User: Here is a 79-residue minibinder and its target, the phosphate regulon response regulator PhoB from unclassified Parcubacteria, possibly just one domain of it.

Target: MKKILIAEDDTLLRTVLANQFALSGFEVITAQDGEEGVEKYFSEKPDAVVLDVMMPKKSGLEMMEEIRTMAPLAATPFVVLSNSNELEHVARAADSGVIAYLIKSDPQITAVVNLIKEHLSKPKPADS

Starting binder: QKYRRKLKKKFKELLKAREEDKIDDAEEKVKDIIRALKNSDDKEDKVILRILRAILRMVRNPGVKFVVINYIKFIIEYL

Predicted structure:
Amino acid sequence: MKKILIAEDDTLLRTVLANQFALSGFEVITAQDGEEGVEKYFSEKPDAVVLDVMMPKKSGLEMMEEIRTMAPLAATPFVVLSNSNELEHVARAADSGVIAYLIKSDPQITAVVNLIKEHLSKPKPADS
Amino acid sequence: QKYRRKLKKKFKELLKAREEDKIDDAEEKVKDIIRALKNSDDKEDKVILRILRAILRMVRNPGVKFVVINYIKFIIEYL
Repeated sequence: MKKILIAEDDTLLRTVLANQFALSGFEVITAQDGEEGVEKYFSEKPDAVVLDVMMPKKSGLEMMEEIRTMAPLAATPFVVLSNSNELEHVARAADSGVIAYLIKSDPQITAVVNLIKEHLSKPKPADS
Repeated sequence: QKYRRKLKKKFKELLKAREEDKIDDAEEKVKDIIRALKNSDDKEDKVILRILRAILRMVRNPGVKFVVINYIKFIIEYL
């Protein structure tokens, strides 16, 4: 059973995402801010992460950058959800190697689930 | 701006090439845009260049086609 970490401070969106991933066969771990997100990433060792950019205490971008700094060889896929198309936010996500940057106004929660399922169904890269 | 309109057109052509799985063409278009931007002093161009270098690393990988397309669409919408 694959494990997903969902870091999102909006309770309604967090619940919707959690339900969609659970229905798709994931064990779901939630975090409501970026500090909890970093903690749970290392304690729960999820197979994938979905995160919001704007969260209290620590932003999703800060969370992701801290995880990448602390575990630079981890191949864990990250998907970013954002209300904003600020170019610098997209560039920071790209620097960290996220597999997708999606606008929240795009209501494709099923697409996020399918994207992660498809990514995780592939053999792990052998090299490069 | 005339410069920005030309740049947006290049990204739209890149998007079409990648959507149509013309991978060699898409890779060349990414490289062409990078060459056009690499000497720019414009702050936004430098940010776009960072995203383009990520695109270049991914453009030939069919498994991340959606990621590449999503980044290109973000840039187009920004411009």

How does the binder sit?

Expert: All structures and binding outcomes here are computed, and none is measured. The binder uses its third and fourth helices. On helix 3, V47, I48, I51 and A54 cover a nonpolar patch formed by the target's L87, V90, A91 and A94, while R50 makes salt bridges to the target's E88 and D95. On helix 4, F66 meets the target's L115, V67 meets I99, and F74 rests against N85, V90, Y101 and I103. The binder's N70 and Y71 hydrogen-bond to the target's backbone at Y101 and A94, respectively.

User: Taking that as the baseline, what does I51R+F66H+N70S+F74L do?

Expert: Predicted binding is far weaker, and the model cannot place the binder reliably. I51R brings charge to the nonpolar patch, while the other replacements alter helix 4's contacts with the target's L115, Y101 and I103. Any of them could contribute.

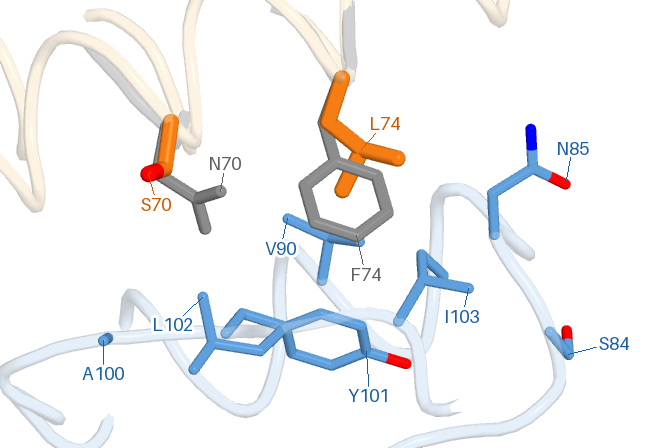
F74L and N70S laid onto the earlier pose near the target's N85, Y101 and I103, with old side chains gray, new ones orange and target residues blue. Here and below, any dashes link polar atoms that lie close in one sampled model; the discussion ignores those that don't recur across predictions.

User: What about R50Y?

Expert: Predicted affinity falls sharply. No dependable pose emerges, plausibly because tyrosine lacks the positive charge that pairs with the target's E88 and D95.

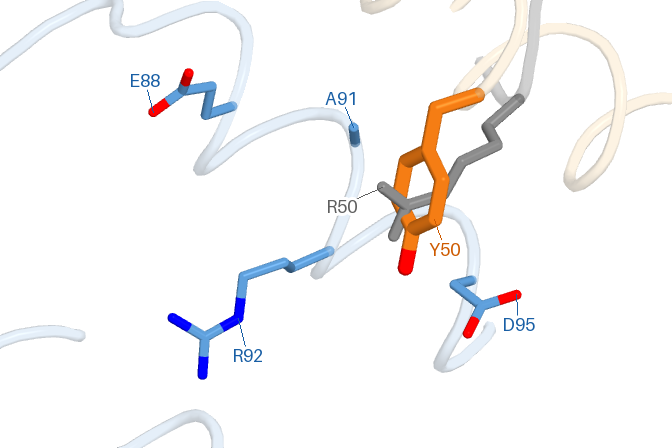
R50Y beside the target's E88, A91 and D95.

User: And I51V+V64T+V67S+Y71I?

Expert: This design is far more likely to bind, by the model, and becomes the baseline. The pose shifts. V51 keeps the contacts I51 had, while I71 gives up the tyrosine's hydrogen bond and only grazes the target. T64 and S67 reach the target's L102, and S67 hydrogen-bonds to Q108 and the backbone of I103.

Elsewhere, the binder's R57 bonds to the target's A94 backbone and M58 settles against A100 and Y101, while I48, F66 and N70 lose their former partners. The new seating may explain the gain, but no single replacement can be credited.

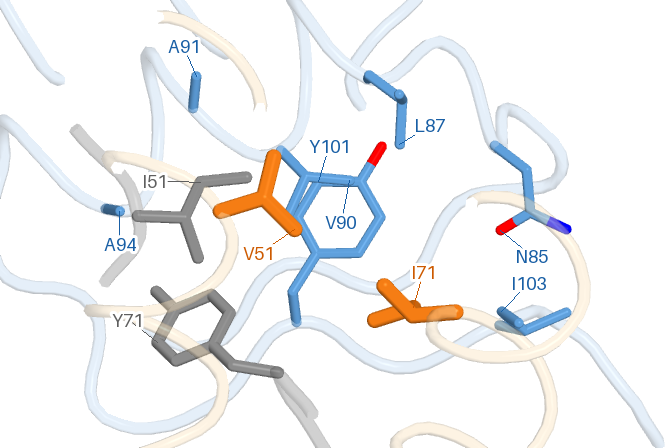
I51V and Y71I among the target's L87, V90, A91 and Y101.

User: What happens with N61H+S67V?

Expert: Predicted affinity decreases greatly. N61, in a binder loop, only brushed the target's L115, and H61 finds no lasting partner. V67 lies against the target's V98 and I99, without serine's hydrogen bonds, and several starting contacts return as the pose shifts. That suggests S67 helps hold the newer seating, though H61 may also matter.

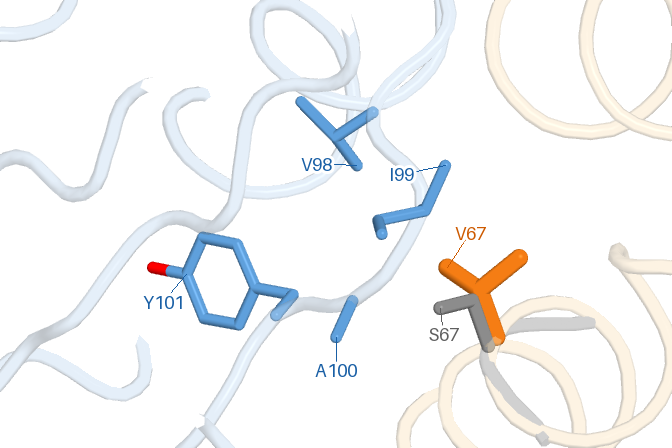
S67V near the target's V98 and I99, with the old binder laid onto the new pose.

User: How does R50M fare?

Expert: Predicted binding is much weaker, with no trustworthy pose. Methionine is long and flexible like arginine, but cannot form salt bridges with the target's E88 and D95.

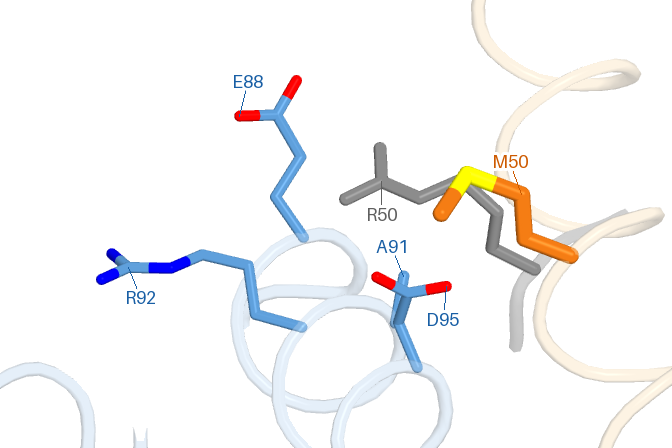
R50M near the target's E88, A91 and D95.

User: And R50G?

Expert: By the model, it is far less likely to bind, and its placement is uncertain. Glycine removes both the charge and the contact with the target's A91, and may loosen the helix.

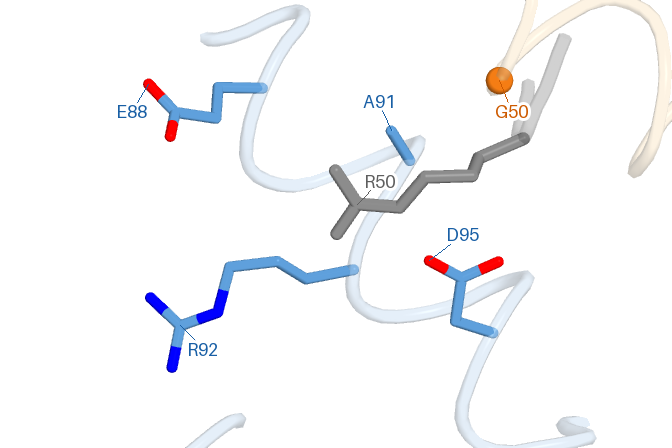
R50G opposite the target's E88, A91 and D95.

User: What about R50Q+A54S+G63A+N70V?

Expert: Predicted affinity drops steeply, again without a reliable pose. Q50 is neutral, and S54 puts a hydroxyl by the target's nonpolar A94. The binder's G63 and N70 had only faint contacts. Losing R50 could be enough, judging by its single replacements.

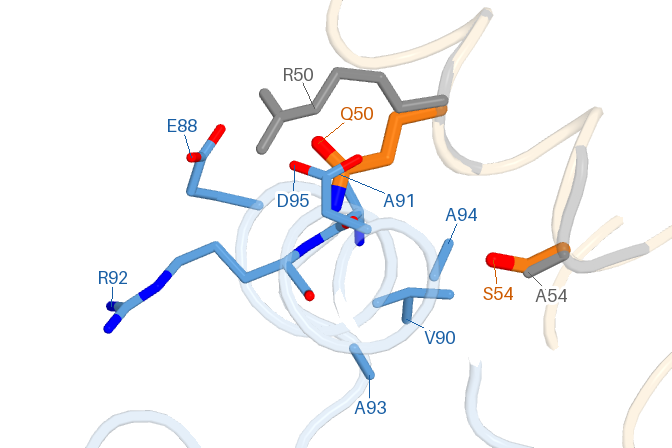
R50Q and A54S laid onto the earlier pose by the target's E88, A94 and D95.

User: What does I75Y do?

Expert: Binding is predicted to be far weaker, and no clear pose forms. The binder's I75 rests on the target's L87, where a bulky ring may not fit.

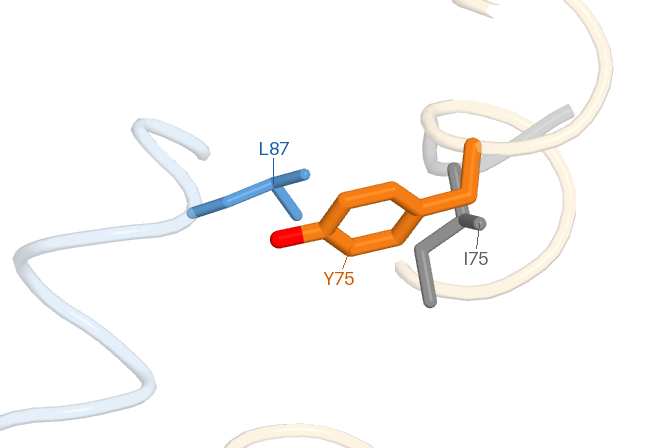
I75Y laid onto the earlier pose beside the target's L87.

User: How about F66M?

Expert: There is a large decrease in predicted affinity. In the baseline, the binder's F66 lies against the target's I103, S105 and Q108, whereas methionine merely skims Q108.

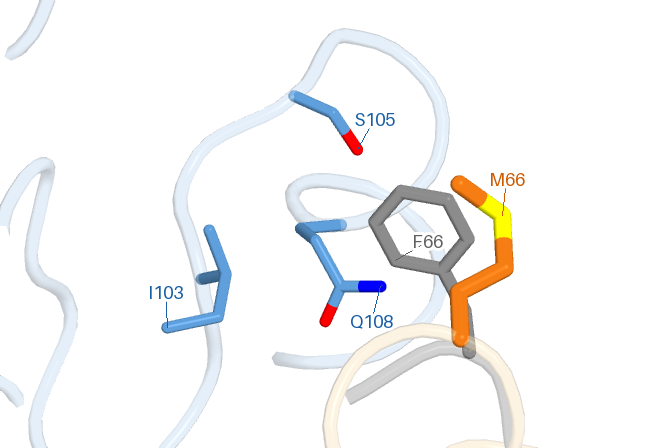
F66M near the target's I103, S105 and Q108.

User: And F66L?

Expert: This design is much less likely to bind, by the model. Leucine keeps the target's Q108 but loses I103 and S105. Together with methionine, it suggests this surface needs the ring's breadth as well as its hydrophobicity.

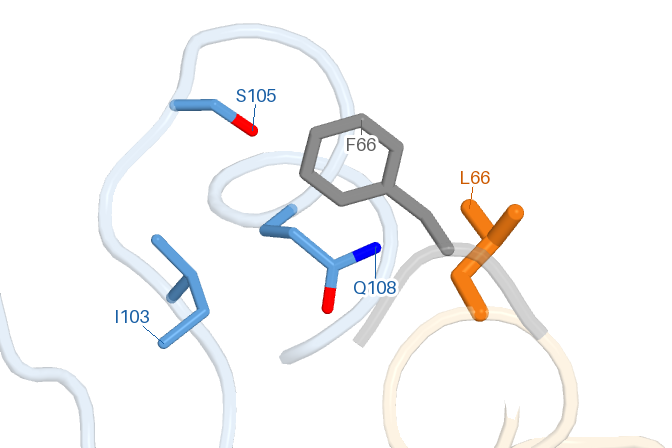
F66L beside the target's I103, S105 and Q108.

User: What comes of V51Q+R57L+G63Y+F66I?

Expert: Predicted binding weakens greatly, and the model settles on no firm pose. Q51 brings a polar group to the nonpolar patch, L57 cannot make arginine's hydrogen bond to the target's A94 backbone, Y63 adds bulk, and I66 lacks the ring. Their effects cannot be separated.

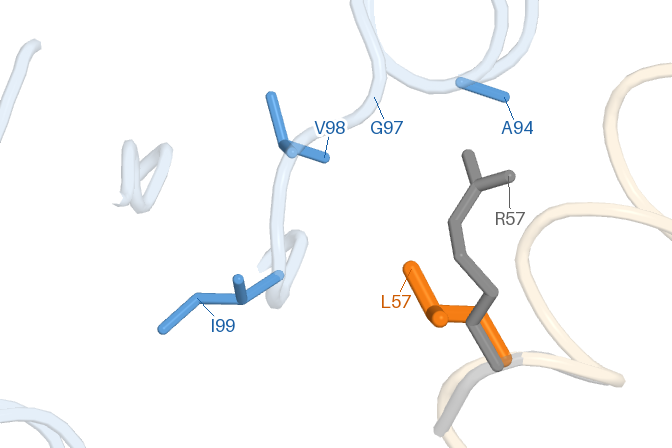
R57L laid onto the earlier pose near the target's A94 and V98.

User: What about G63I?

Expert: Predicted affinity increases, making this the baseline. Glycine hardly reached the target's Q108 and A111, while isoleucine nestles against A111, N114 and L115, probably filling vacant space beside that helix. The binder also gains a hydrogen bond from N61 to the target's E118, and contacts from T64 to L115 and S67 to I103.

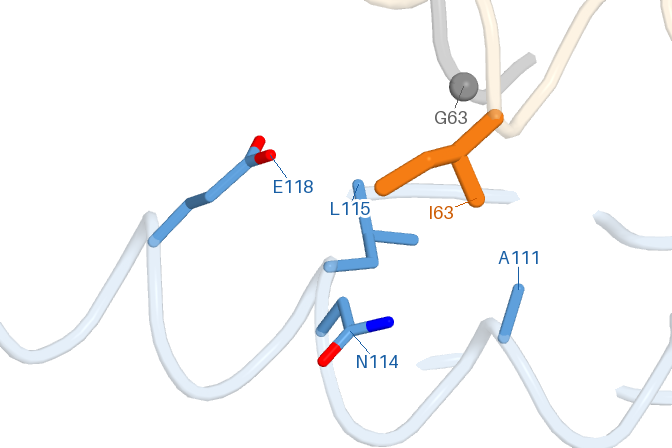
G63I against the target's A111, N114 and L115.

User: And F74L?

Expert: Predicted binding is stronger, so L74 is carried forward. Phenylalanine touched the target's N85, L87 and I103, and leucine keeps only N85, so the contacts do not explain the gain. The first design also contained F74L, which shows how little a combined result says about one replacement.

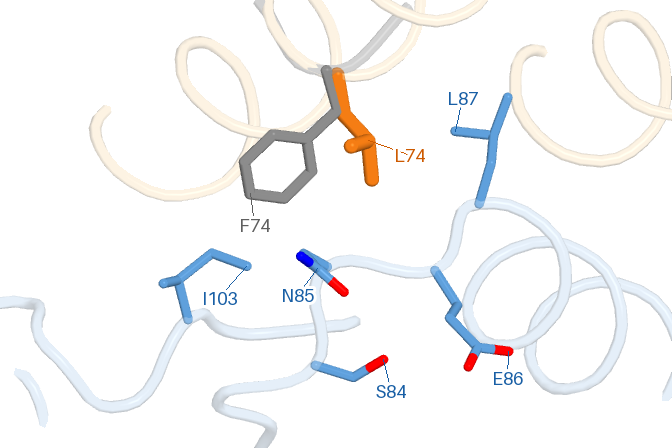
F74L near the target's N85, L87 and I103.

User: What does I75A change?

Expert: Predicted affinity is about the same, and the baseline keeps I75. Alanine still meets the target's L87, although the binder's V47 loses L87 and its A54 loses A94. Position 75 seems to tolerate shrinking better than enlargement.

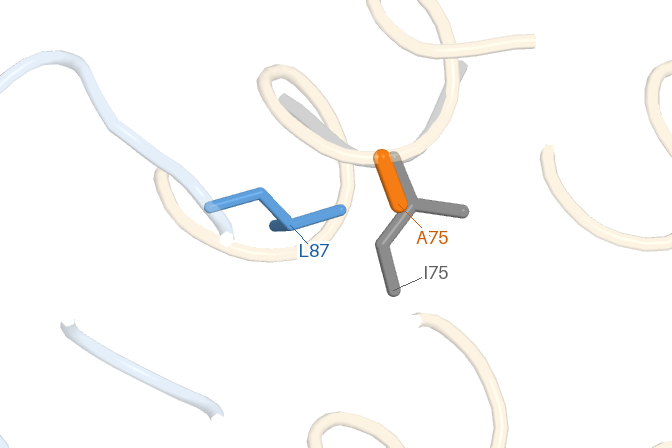
I75A beside the target's L87.

User: How does A54L+L74M do?

Expert: The design is more likely to bind, by the model, and both replacements join the baseline. L54 extends from the target's A94 to V98, and flexible M74 stretches from N85 along E86 and L87. Either or both may help by covering more surface.

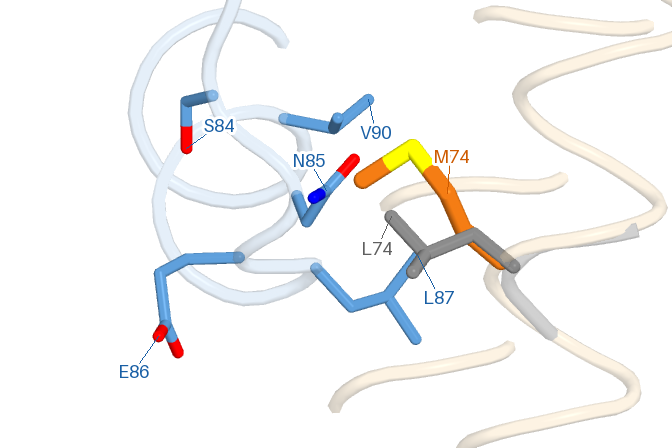
L74M along the target's N85, E86 and L87.

User: What about I63L+F66M+S67L+N70S?

Expert: Predicted affinity decreases substantially. L63 trades the target's A111 for E118, and S70 stays peripheral, as N70 was. M66 loses the ring's contacts with the target's I103, S105, D106 and P107, and L67 cannot hydrogen-bond to the I103 backbone as serine did. The binder's M58 and I71 also part from the target's Y101. Positions 66 and 67 are plausible causes, though neither is isolated here.

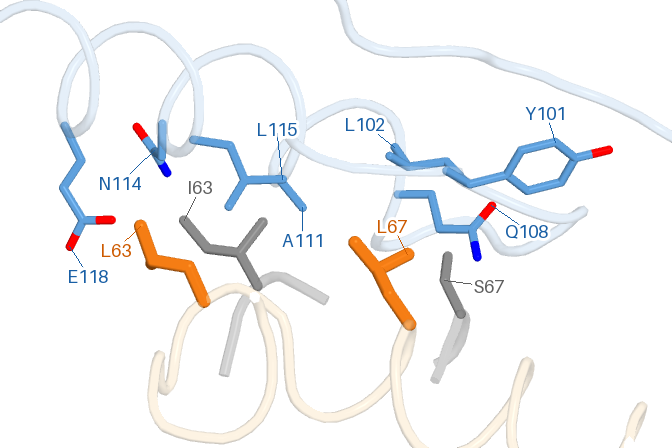
I63L and S67L near the target's L102, Q108, N114 and L115.

User: And L54F?

Expert: Predicted binding is far weaker. The ring keeps the target's A94 and V98 and adds V90, I99, A100 and Y101, but the binder's M58 loses Y101. Perhaps the ring crowds its neighbor. Touching more residues need not mean fitting better.

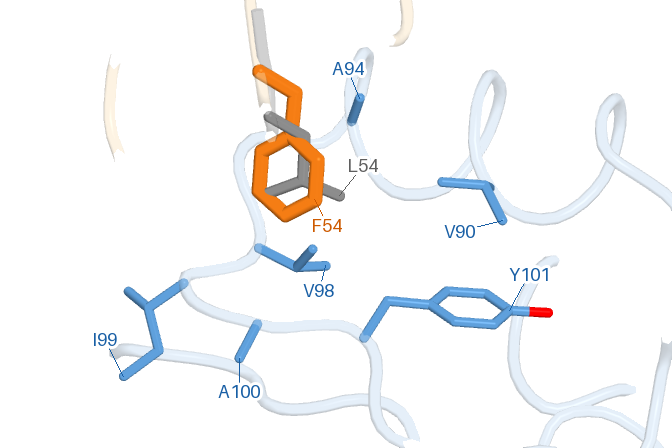
L54F among the target's V90, A94, V98 and Y101.

User: Which design is best overall?

Expert: The one carrying I51V+A54L+G63I+V64T+V67S+Y71I+F74M. Its predicted binding is far stronger than the starting design's, and the model is confident of its interface.

Final binder: QKYRRKLKKKFKELLKAREEDKIDDAEEKVKDIIRALKNSDDKEDKVILRVLRLILRMVRNPITKFSVINIIKMIIEYL

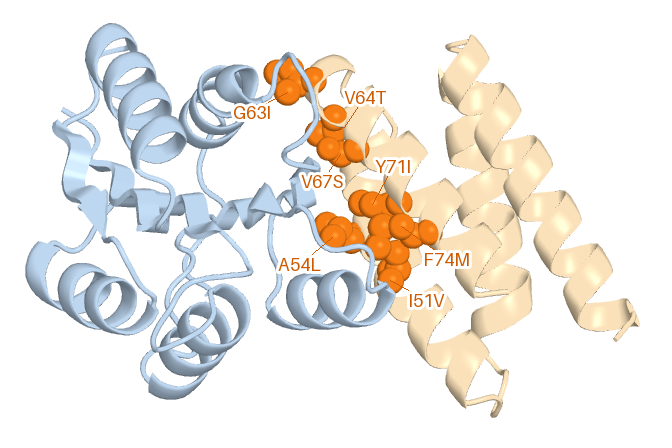
The whole final complex, with the target pale blue, the binder pale orange and side chains that differ from the start as orange spheres.

User: What does this target want from a binder?

Expert: On helix 3, the predictions favor positively charged R50, which pairs with the target's D95 in the final design. Around it they favor aliphatic side chains: V47 and V51 at the target's L87 patch, L54 at A94 and V98, and M58 at A100 and Y101. The binder's R57 adds a hydrogen bond to the V98 backbone.

On helix 4, they favor hydrophobic I63 against the target's A111 and L115, aromatic F66 across I103 and the following loop, and small, polar S67 bonding to the I103 backbone. Leucine or methionine suits binder position 74, by the target's N85.

They argue against removing the charge at binder position 50 or the ring at 66, and against phenylalanine at 54 or tyrosine at 75. Polar side chains at 51 and nonpolar ones at 67 also look unfavorable, though that evidence comes only from combined replacements.